Engineer: The target is a single-stranded DNA-binding protein from Veillonella, possibly just one domain of it: MISQNEVHLAGWLVNDAVVGYTKDNREVAIFTMVTYRDNDREKKEYHRVVSLRNASEIGILKSGEGVHVWGTLHTRTYTTKNGIEKTVTEIVAHNVTMEM

The starting binder is a nanobody: QVQLVESGGGLVQPGGSLRLSCAASGSIFRPAISGWYRQAPGKQRELVAHIIGNRGINYADSVKGRFTISRDNAKNTVYLQMNSLKPEDTAVYYCNEEYIEWDLETLDLTGITTSWGQGTQVTVSS

Modelled complex:
Amino acid sequence: MISQNEVHLAGWLVNDAVVGYTKDNREVAIFTMVTYRDNDREKKEYHRVVSLRNASEIGILKSGEGVHVWGTLHTRTYTTKNGIEKTVTEIVAHNVTMEM
Amino acid sequence: QVQLVESGGGLVQPGGSLRLSCAASGSIFRPAISGWYRQAPGKQRELVAHIIGNRGINYADSVKGRFTISRDNAKNTVYLQMNSLKPEDTAVYYCNEEYIEWDLETLDLTGITTSWGQGTQVTVSS
Repeated sequence: MISQNEVHLAGWLVNDAVVGYTKDNREVAIFTMVTYRDNDREKKEYHRVVSLRNASEIGILKSGEGVHVWGTLHTRTYTTKNGIEKTVTEIVAHNVTMEM
Repeated sequence: QVQLVESGGGLVQPGGSLRLSCAASGSIFRPAISGWYRQAPGKQRELVAHIIGNRGINYADSVKGRFTISRDNAKNTVYLQMNSLKPEDTAVYYCNEEYIEWDLETLDLTGITTSWGQGTQVTVSS
């Protein structure tokens, strides 16, 4: 069996996108978006999106803008200042387009 | 923590207009999402409209073209302008706000808090 990992989401930014940099000094755009589970507007799902492609263009997106995101799920673990390990799942986007 | 107080409900004739207001007090965090929901007797609560930021606006199909949601961030108030009201719009209207917490270093979502108002009655009747 060959594993697969592909995500396609359509939703809205819930914060302004931010441009940051990886340890490799690569530009990256970061935002959180919301989708509705089962198209039920009371069942909100929040997704952290990270894009290394077109980061400066994506970095101008504002809270409330509609987007389509294609990418892959990535899980990472980090340690807080208090020594607590946290595991987060994010979407690494290979394509982000604005919904007009 | 955050208290939401709706106002502007009342009795109106079919075809009339009302403007609902939802003022937030307490915590000074801005909500990520503000919305209006309604519940008619014997029915489930349903979303009427939401606004994300200043532009992510969505309406229930039954109110499109008649209702307008807007937000005044300076007043911490969300509005619902309701025009061309129908008897079917009769319900208790509730405002709802969601607040998102972020890790300041990673920008990861660390928490979600939801607040509801107590509701305001809208009655559309001849």

Where does it sit?

Analyst: On a stretch of strands and loops. The target offers a nonpolar patch around W12 and V14, aromatic rings at Y36 and Y46, and charges including R41, E42, K44, R48 and R76. The binder's CDR2 lies near the W12 patch, its framework meets R41 and E42, and CDR3 reaches across Y46 toward R48. Numbering is sequential along each chain, not an antibody scheme. None of these binders has been made or tested, so every structure and binding effect is a prediction.

Engineer: With that design as the baseline, what does I52→T in CDR2 do?

Analyst: The mutant is expected to be a much weaker binder. Isoleucine nestles against the target's W12, V14 and G64, whereas with threonine the complex cannot be modelled reliably. A shorter, more polar side chain probably covers that greasy patch poorly.

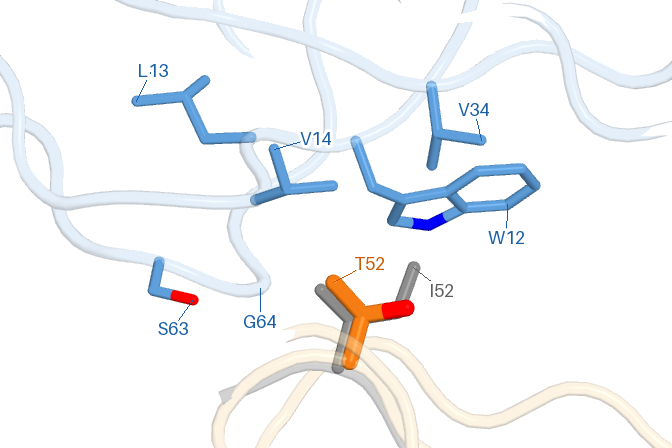
I52→T near target W12, V14 and G64, with the old side chain gray, the new one orange and target residues blue. Each close-up shows one of several predicted models, with close polar atoms joined by dashes; the discussion ignores those that don't recur across predictions.

Engineer: What about H50→R/I112→W, in CDR2 and CDR3?

Analyst: The predicted effect is strongly negative. In the baseline, H50 touches and hydrogen-bonds to target Y36, and I112 rests on target Y46. The mutant has no dependable placement. Both replacements are larger, and arginine brings positive charge near target R41 and K44, but either mutation could be responsible.

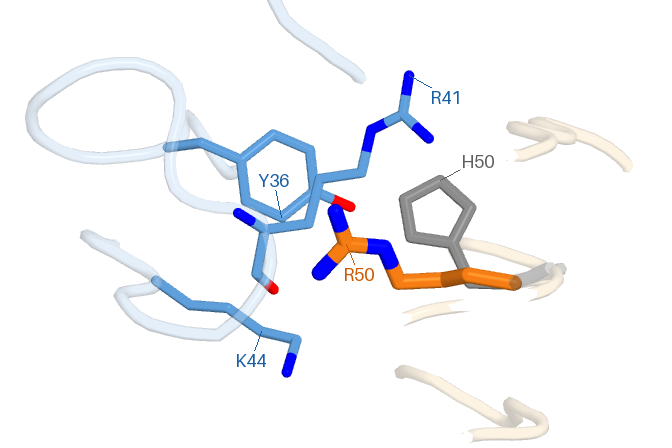
H50→R, laid onto the earlier design's pose, with target Y36, R41 and K44.

Engineer: And I52→T/Y59→F, both in CDR2?

Analyst: This is expected to be a weaker binder, again with an uncertain pose. Y59 hydrogen-bonds to target R41 through its backbone, which phenylalanine could in principle do too. I52→T is harmful alone, so it is the likelier cause. The contacts do not explain why the pair fares less badly.

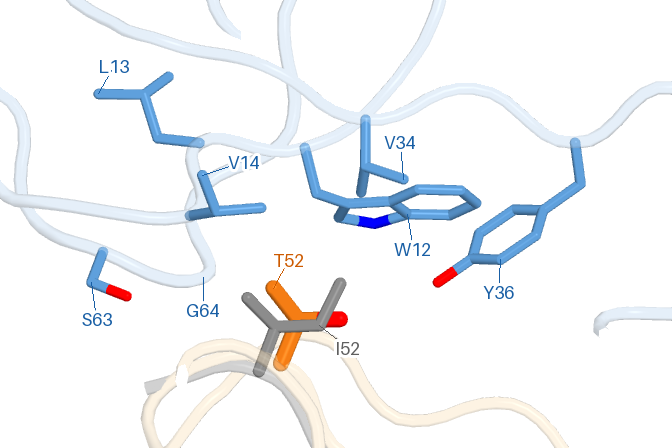
I52→T with target W12, V14, Y36 and G64.

Engineer: How does E105→Y in CDR3 fare?

Analyst: Predicted binding is about unchanged. Glutamate forms a salt bridge with K81 in a target loop, while tyrosine only grazes that lysine. The bridge seems to contribute little, as is common for charge pairs exposed to water.

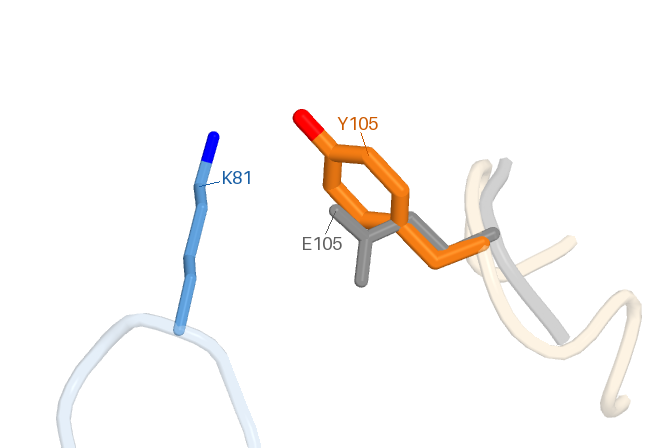
E105→Y beside target K81.

Engineer: Suppose the mutations are E105→D/I112→L.

Analyst: The predicted effect is neutral. The shorter aspartate makes no lasting contact with the target, and leucine takes over isoleucine's place against target Y46. Elsewhere, binder W102 gains a hydrogen bond to target T32, and binder L107 meets target I30. These gains may offset a small loss, but the baseline stays.

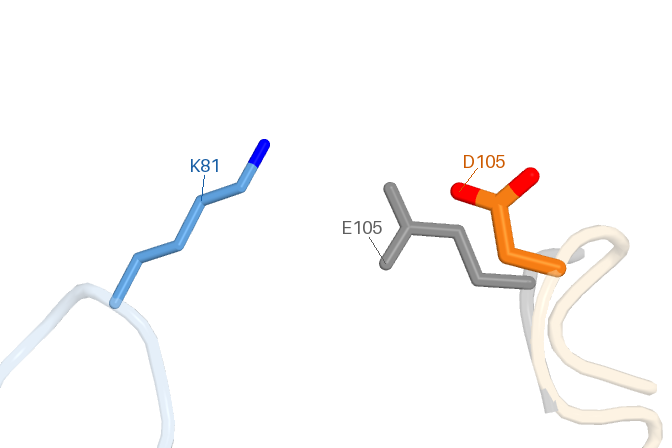
E105→D beside target K81.

Engineer: What happens with F29→T/W102→Y, in CDR1 and CDR3?

Analyst: The mutant is expected to be a stronger binder and becomes the baseline. Tryptophan lies against the target's V14, N15 and T32. Tyrosine keeps T32 and hydrogen-bonds to N15, so a smaller ring with a hydroxyl may suit this partly polar spot. Neither residue at binder position 29 has a steady target contact, though an indirect effect is possible and the credit belongs to the pair.

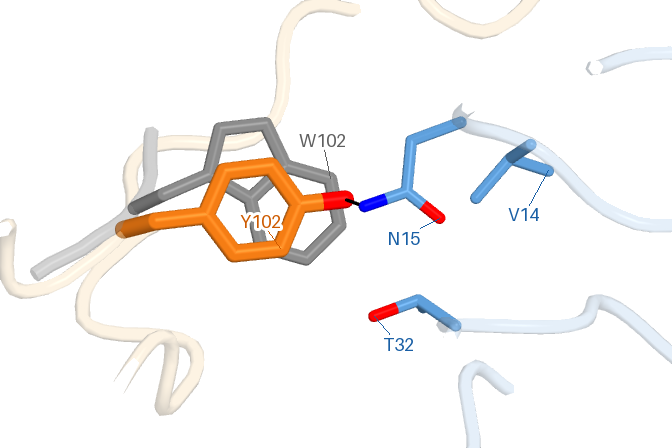
W102→Y with target V14, N15 and T32.

Engineer: On that baseline, what does E105→W do?

Analyst: Its predicted effect is negative. The salt bridge to target K81 disappears and tryptophan finds no stable partner. Earlier mutants give up that bridge without evident cost, so its loss is an incomplete explanation. The large exposed ring may be the problem, or this baseline may depend more on the bridge.

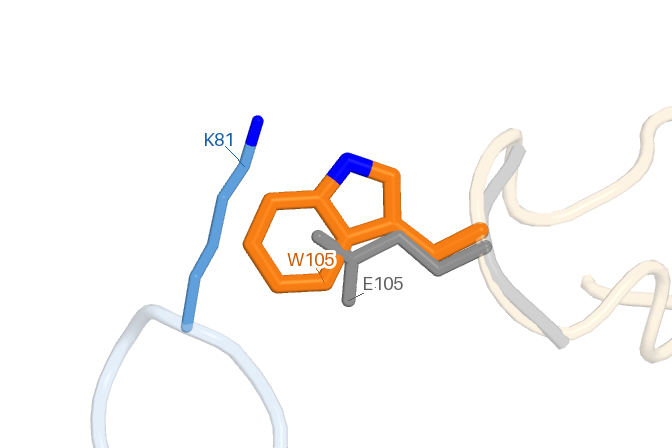
E105→W beside target K81.

Engineer: And A32→L in CDR1?

Analyst: A much weaker binder is expected. Alanine just brushes target V14, and leucine leaves the model without a trustworthy pose. I infer that there is little room here: a light contact need not mean a cavity waiting to be filled.

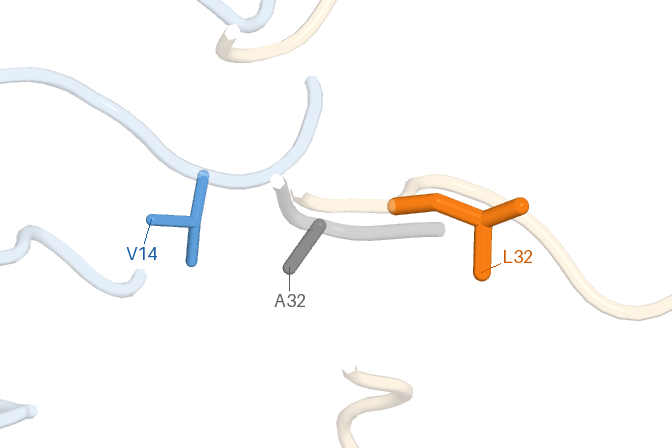
A32→L beside target V14.

Engineer: What comes of Y59→L/I112→D?

Analyst: The predicted effect is negative. Leucine loses the backbone hydrogen bond to target R41. Aspartate still touches target Y46, as binder I33 now does too, but the binder's I100, Y102 and D108 lose close contact with the target's V14, T32 and R48, respectively. A charge against the aromatic ring may unsettle CDR3, although the two mutations cannot be separated.

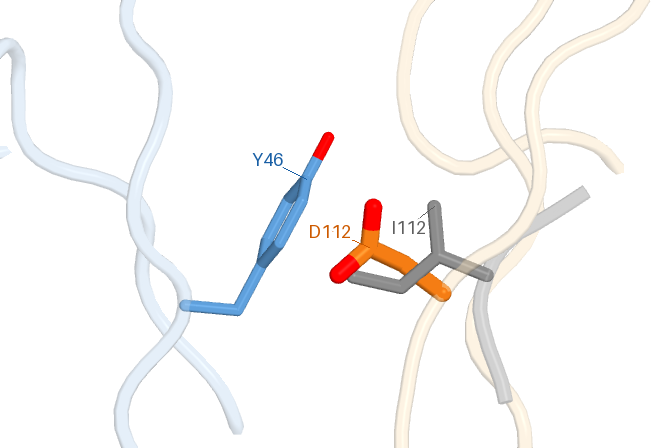
I112→D beside target Y46.

Engineer: How about R30→T/Y59→R, in CDR1 and CDR2?

Analyst: No real change in binding is expected, so the baseline stands. Binder position 30 has no persistent target contact either way, and R59 only skims target R41. Binder G56 loses its backbone hydrogen bond to target G64, while binder L47 gains contact with target E42. The bond from Y59 looks dispensable, which points tentatively to the aspartate in the previous mutant.

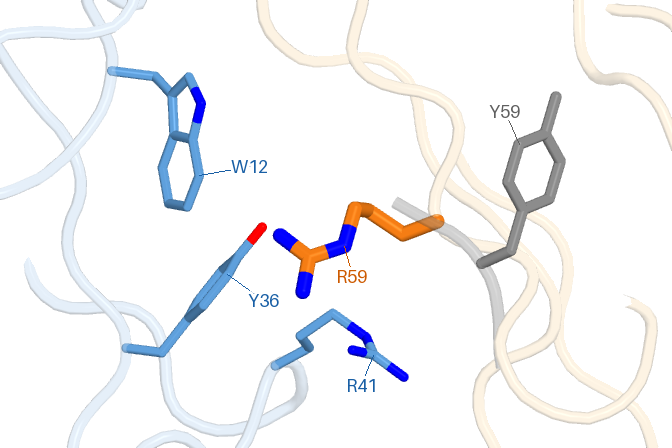
Y59→R with target W12, Y36 and R41.

Engineer: Next is R55→K/I100→F, in CDR2 and CDR3.

Analyst: That mutant is expected to be a weaker binder. Lysine stays against target G64 but loses arginine's salt bridge to target E65. Phenylalanine touches target V14 and Y46, as isoleucine does. Binder L47 picks up target E42, but the binder's Y37, E98 and Y102 loosen from the target's E42, K44 and T32, respectively. The bulkier ring may displace its neighbours, or the lost bridge may matter.

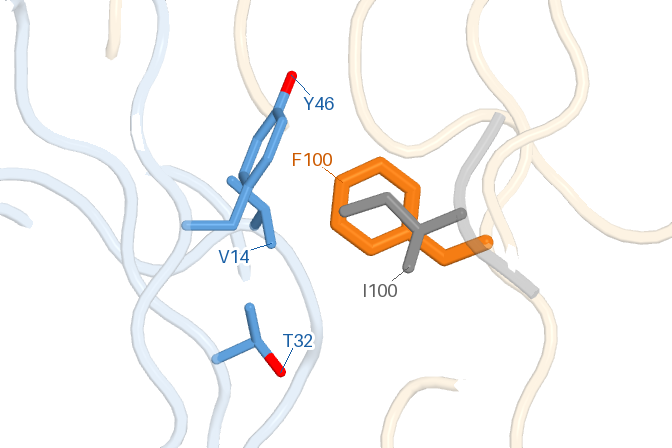
I100→F with target V14, T32 and Y46.

Engineer: What does R30→E/L109→I do, in CDR1 and CDR3?

Analyst: The predicted effect is strongly positive, making this the new baseline. Isoleucine keeps leucine's contact with target Y46 and gives up target T32, while position 30 still has no steady partner. The gains are in the framework: binder Y37 hydrogen-bonds to target K44 and the backbone of R41, and binder R45 forms a salt bridge with target E42. Meanwhile the binder's R55, G56 and N58 lose contacts with the target's E65, G64 and R41, respectively.

Engineer: Why would contacts change so far away?

Analyst: The binder seems to settle a little differently. Branching closer to the backbone could reshape CDR3, and replacing arginine with glutamate could suit a site rich in positive charge. Neither mutation appears alone, so both ideas are inferences.

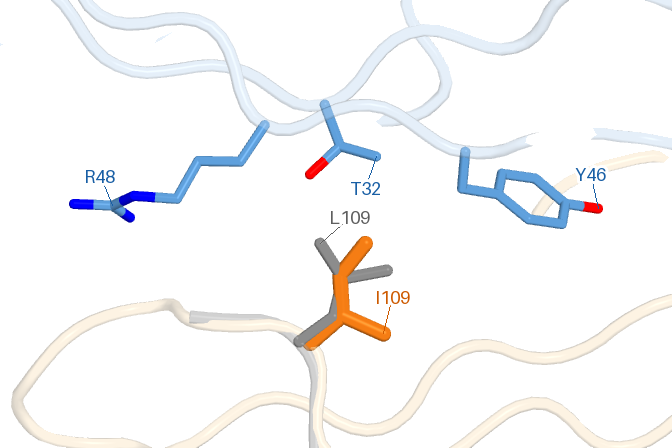
L109→I with target T32, Y46 and R48.

Engineer: What about E98→L/L107→T, both in CDR3?

Analyst: It is expected to be a far weaker binder, and its pose is unresolved. E98 forms a salt bridge with target K44 and a hydrogen bond with target Y46, and leucine's side chain can make neither. L107 bonds to target R48 through its backbone, which threonine retains. That makes the glutamate the likelier loss, without isolating it.

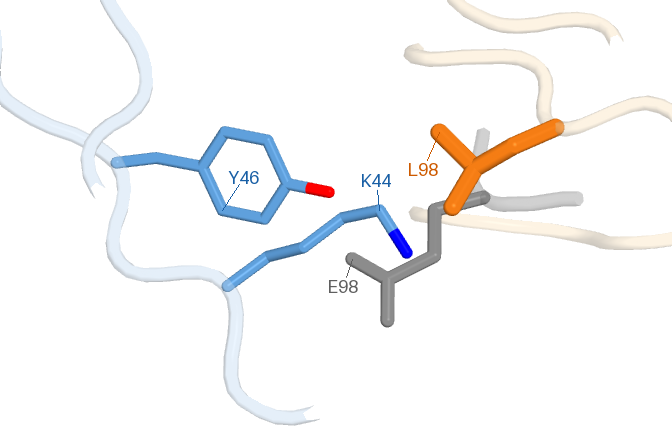
E98→L with target K44 and Y46.

Engineer: And H50→Y/I109→T?

Analyst: Here the predicted effect is strongly negative, with no reliable arrangement of the complex. H50 fits against target W12 and Y36, hydrogen-bonding to the latter, and I109 leans on target Y46. Tyrosine may be too large for the first site, and threonine too small and polar for the second.

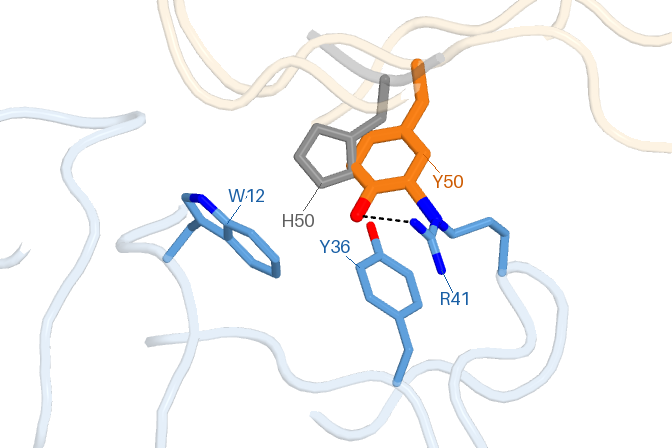
H50→Y with target W12, Y36 and R41.

Engineer: How does N58→D in CDR2 fare?

Analyst: A stronger binder is expected, and the mutation joins the baseline. Aspartate keeps asparagine's contact with target W12 and adds a salt bridge to target R41. The two side chains have nearly the same shape, so the benefit probably comes from adding a complementary charge without disturbing the fit.

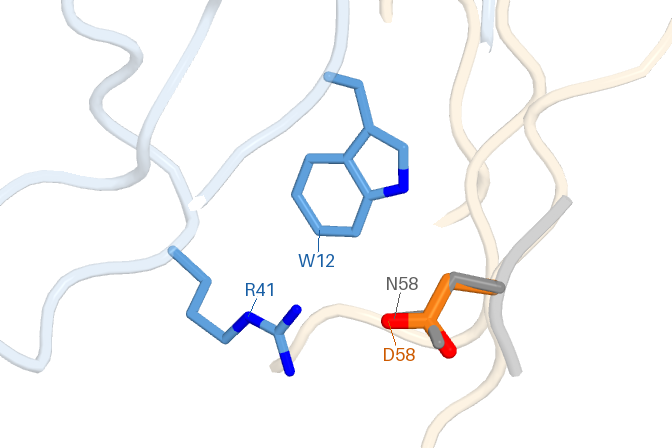
N58→D with target W12 and R41.

Engineer: What does H50→M do?

Analyst: The predicted effect is negative. Methionine touches target Y36 and R41, but loses the hydrogen bond to Y36 and the contact with target W12. The binder's I33 gains target V34 and Y46, and its N54 bonds to target S63, while its Y37, L47 and R55 slip from the target's R41, Y36 and G64, respectively. Every mutant replacing H50 fares worse, suggesting that a compact, hydrogen-bonding ring suits this spot.

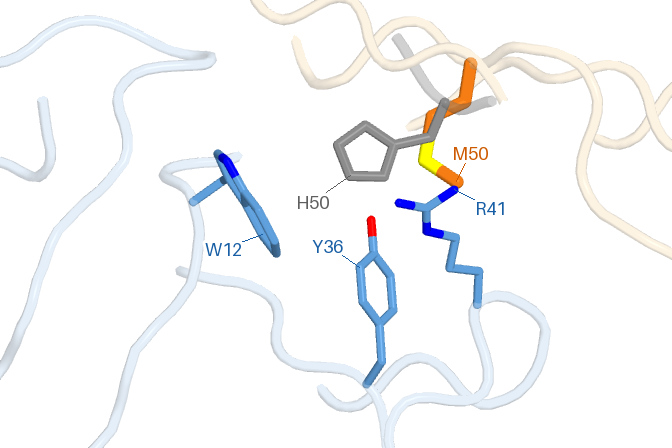
H50→M with target W12, Y36 and R41.

Engineer: And L107→M in CDR3?

Analyst: Binding is predicted to stay about the same, and the baseline holds. Leucine by now only lightly meets the target's V18, I30 and R48, and methionine just skirts R48. This side chain apparently carries little of the interface.

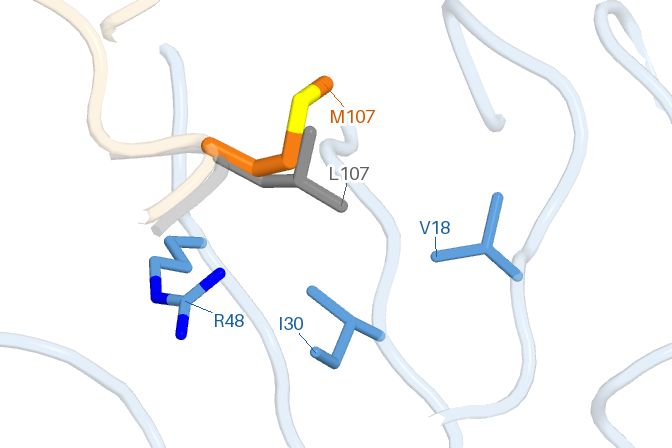
L107→M with target V18, I30 and R48.

Engineer: Which design is best overall?

Analyst: The one carrying F29→T/R30→E/N58→D/W102→Y/L109→I. It is expected to be a much stronger binder than the start, and its interface is modelled with confidence.

Its sequence is: QVQLVESGGGLVQPGGSLRLSCAASGSITEPAISGWYRQAPGKQRELVAHIIGNRGIDYADSVKGRFTISRDNAKNTVYLQMNSLKPEDTAVYYCNEEYIEYDLETLDITGITTSWGQGTQVTVSS

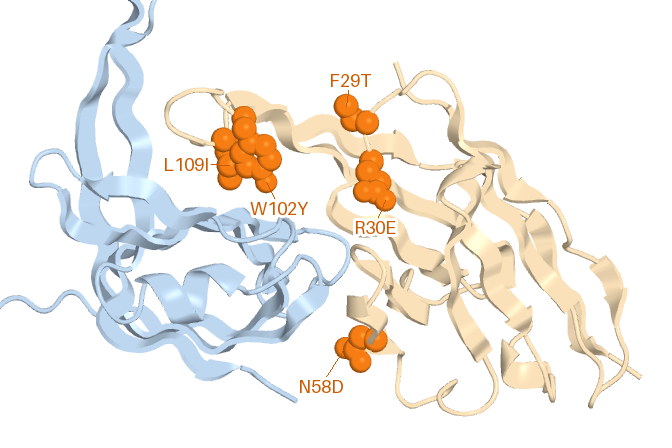
The final complex, with the target pale blue, the binder pale orange and side chains that differ from the start as orange spheres.

Engineer: So what does this target want from a binder?

Analyst: The predictions favor a close nonpolar fit bordered by matching charges. On the binder, that means isoleucine at 52 against target W12 and V14, a small residue at 32, and histidine at 50 beside target Y36. Aliphatic side chains at 100, 109 and 112 cover target Y46, and tyrosine at 102 reaches target N15.

Acidic binder residues meet the target's positive charges: D58 with R41, E98 with K44, and D108 with R48 and R76, although D108 also lies near the like-charged target E90. The framework's Y37 and R45 hold the target's R41 to K44 stretch. Of the favored mutations, only N58→D is supported on its own.

The predictions argue against threonine at binder position 52, bulk at 32, replacing H50 and tryptophan at 105. With less certainty, because the evidence comes from paired mutations, they also discourage removing the charge at 98, large rings at 100 or 112, and polar side chains at 109 or 112.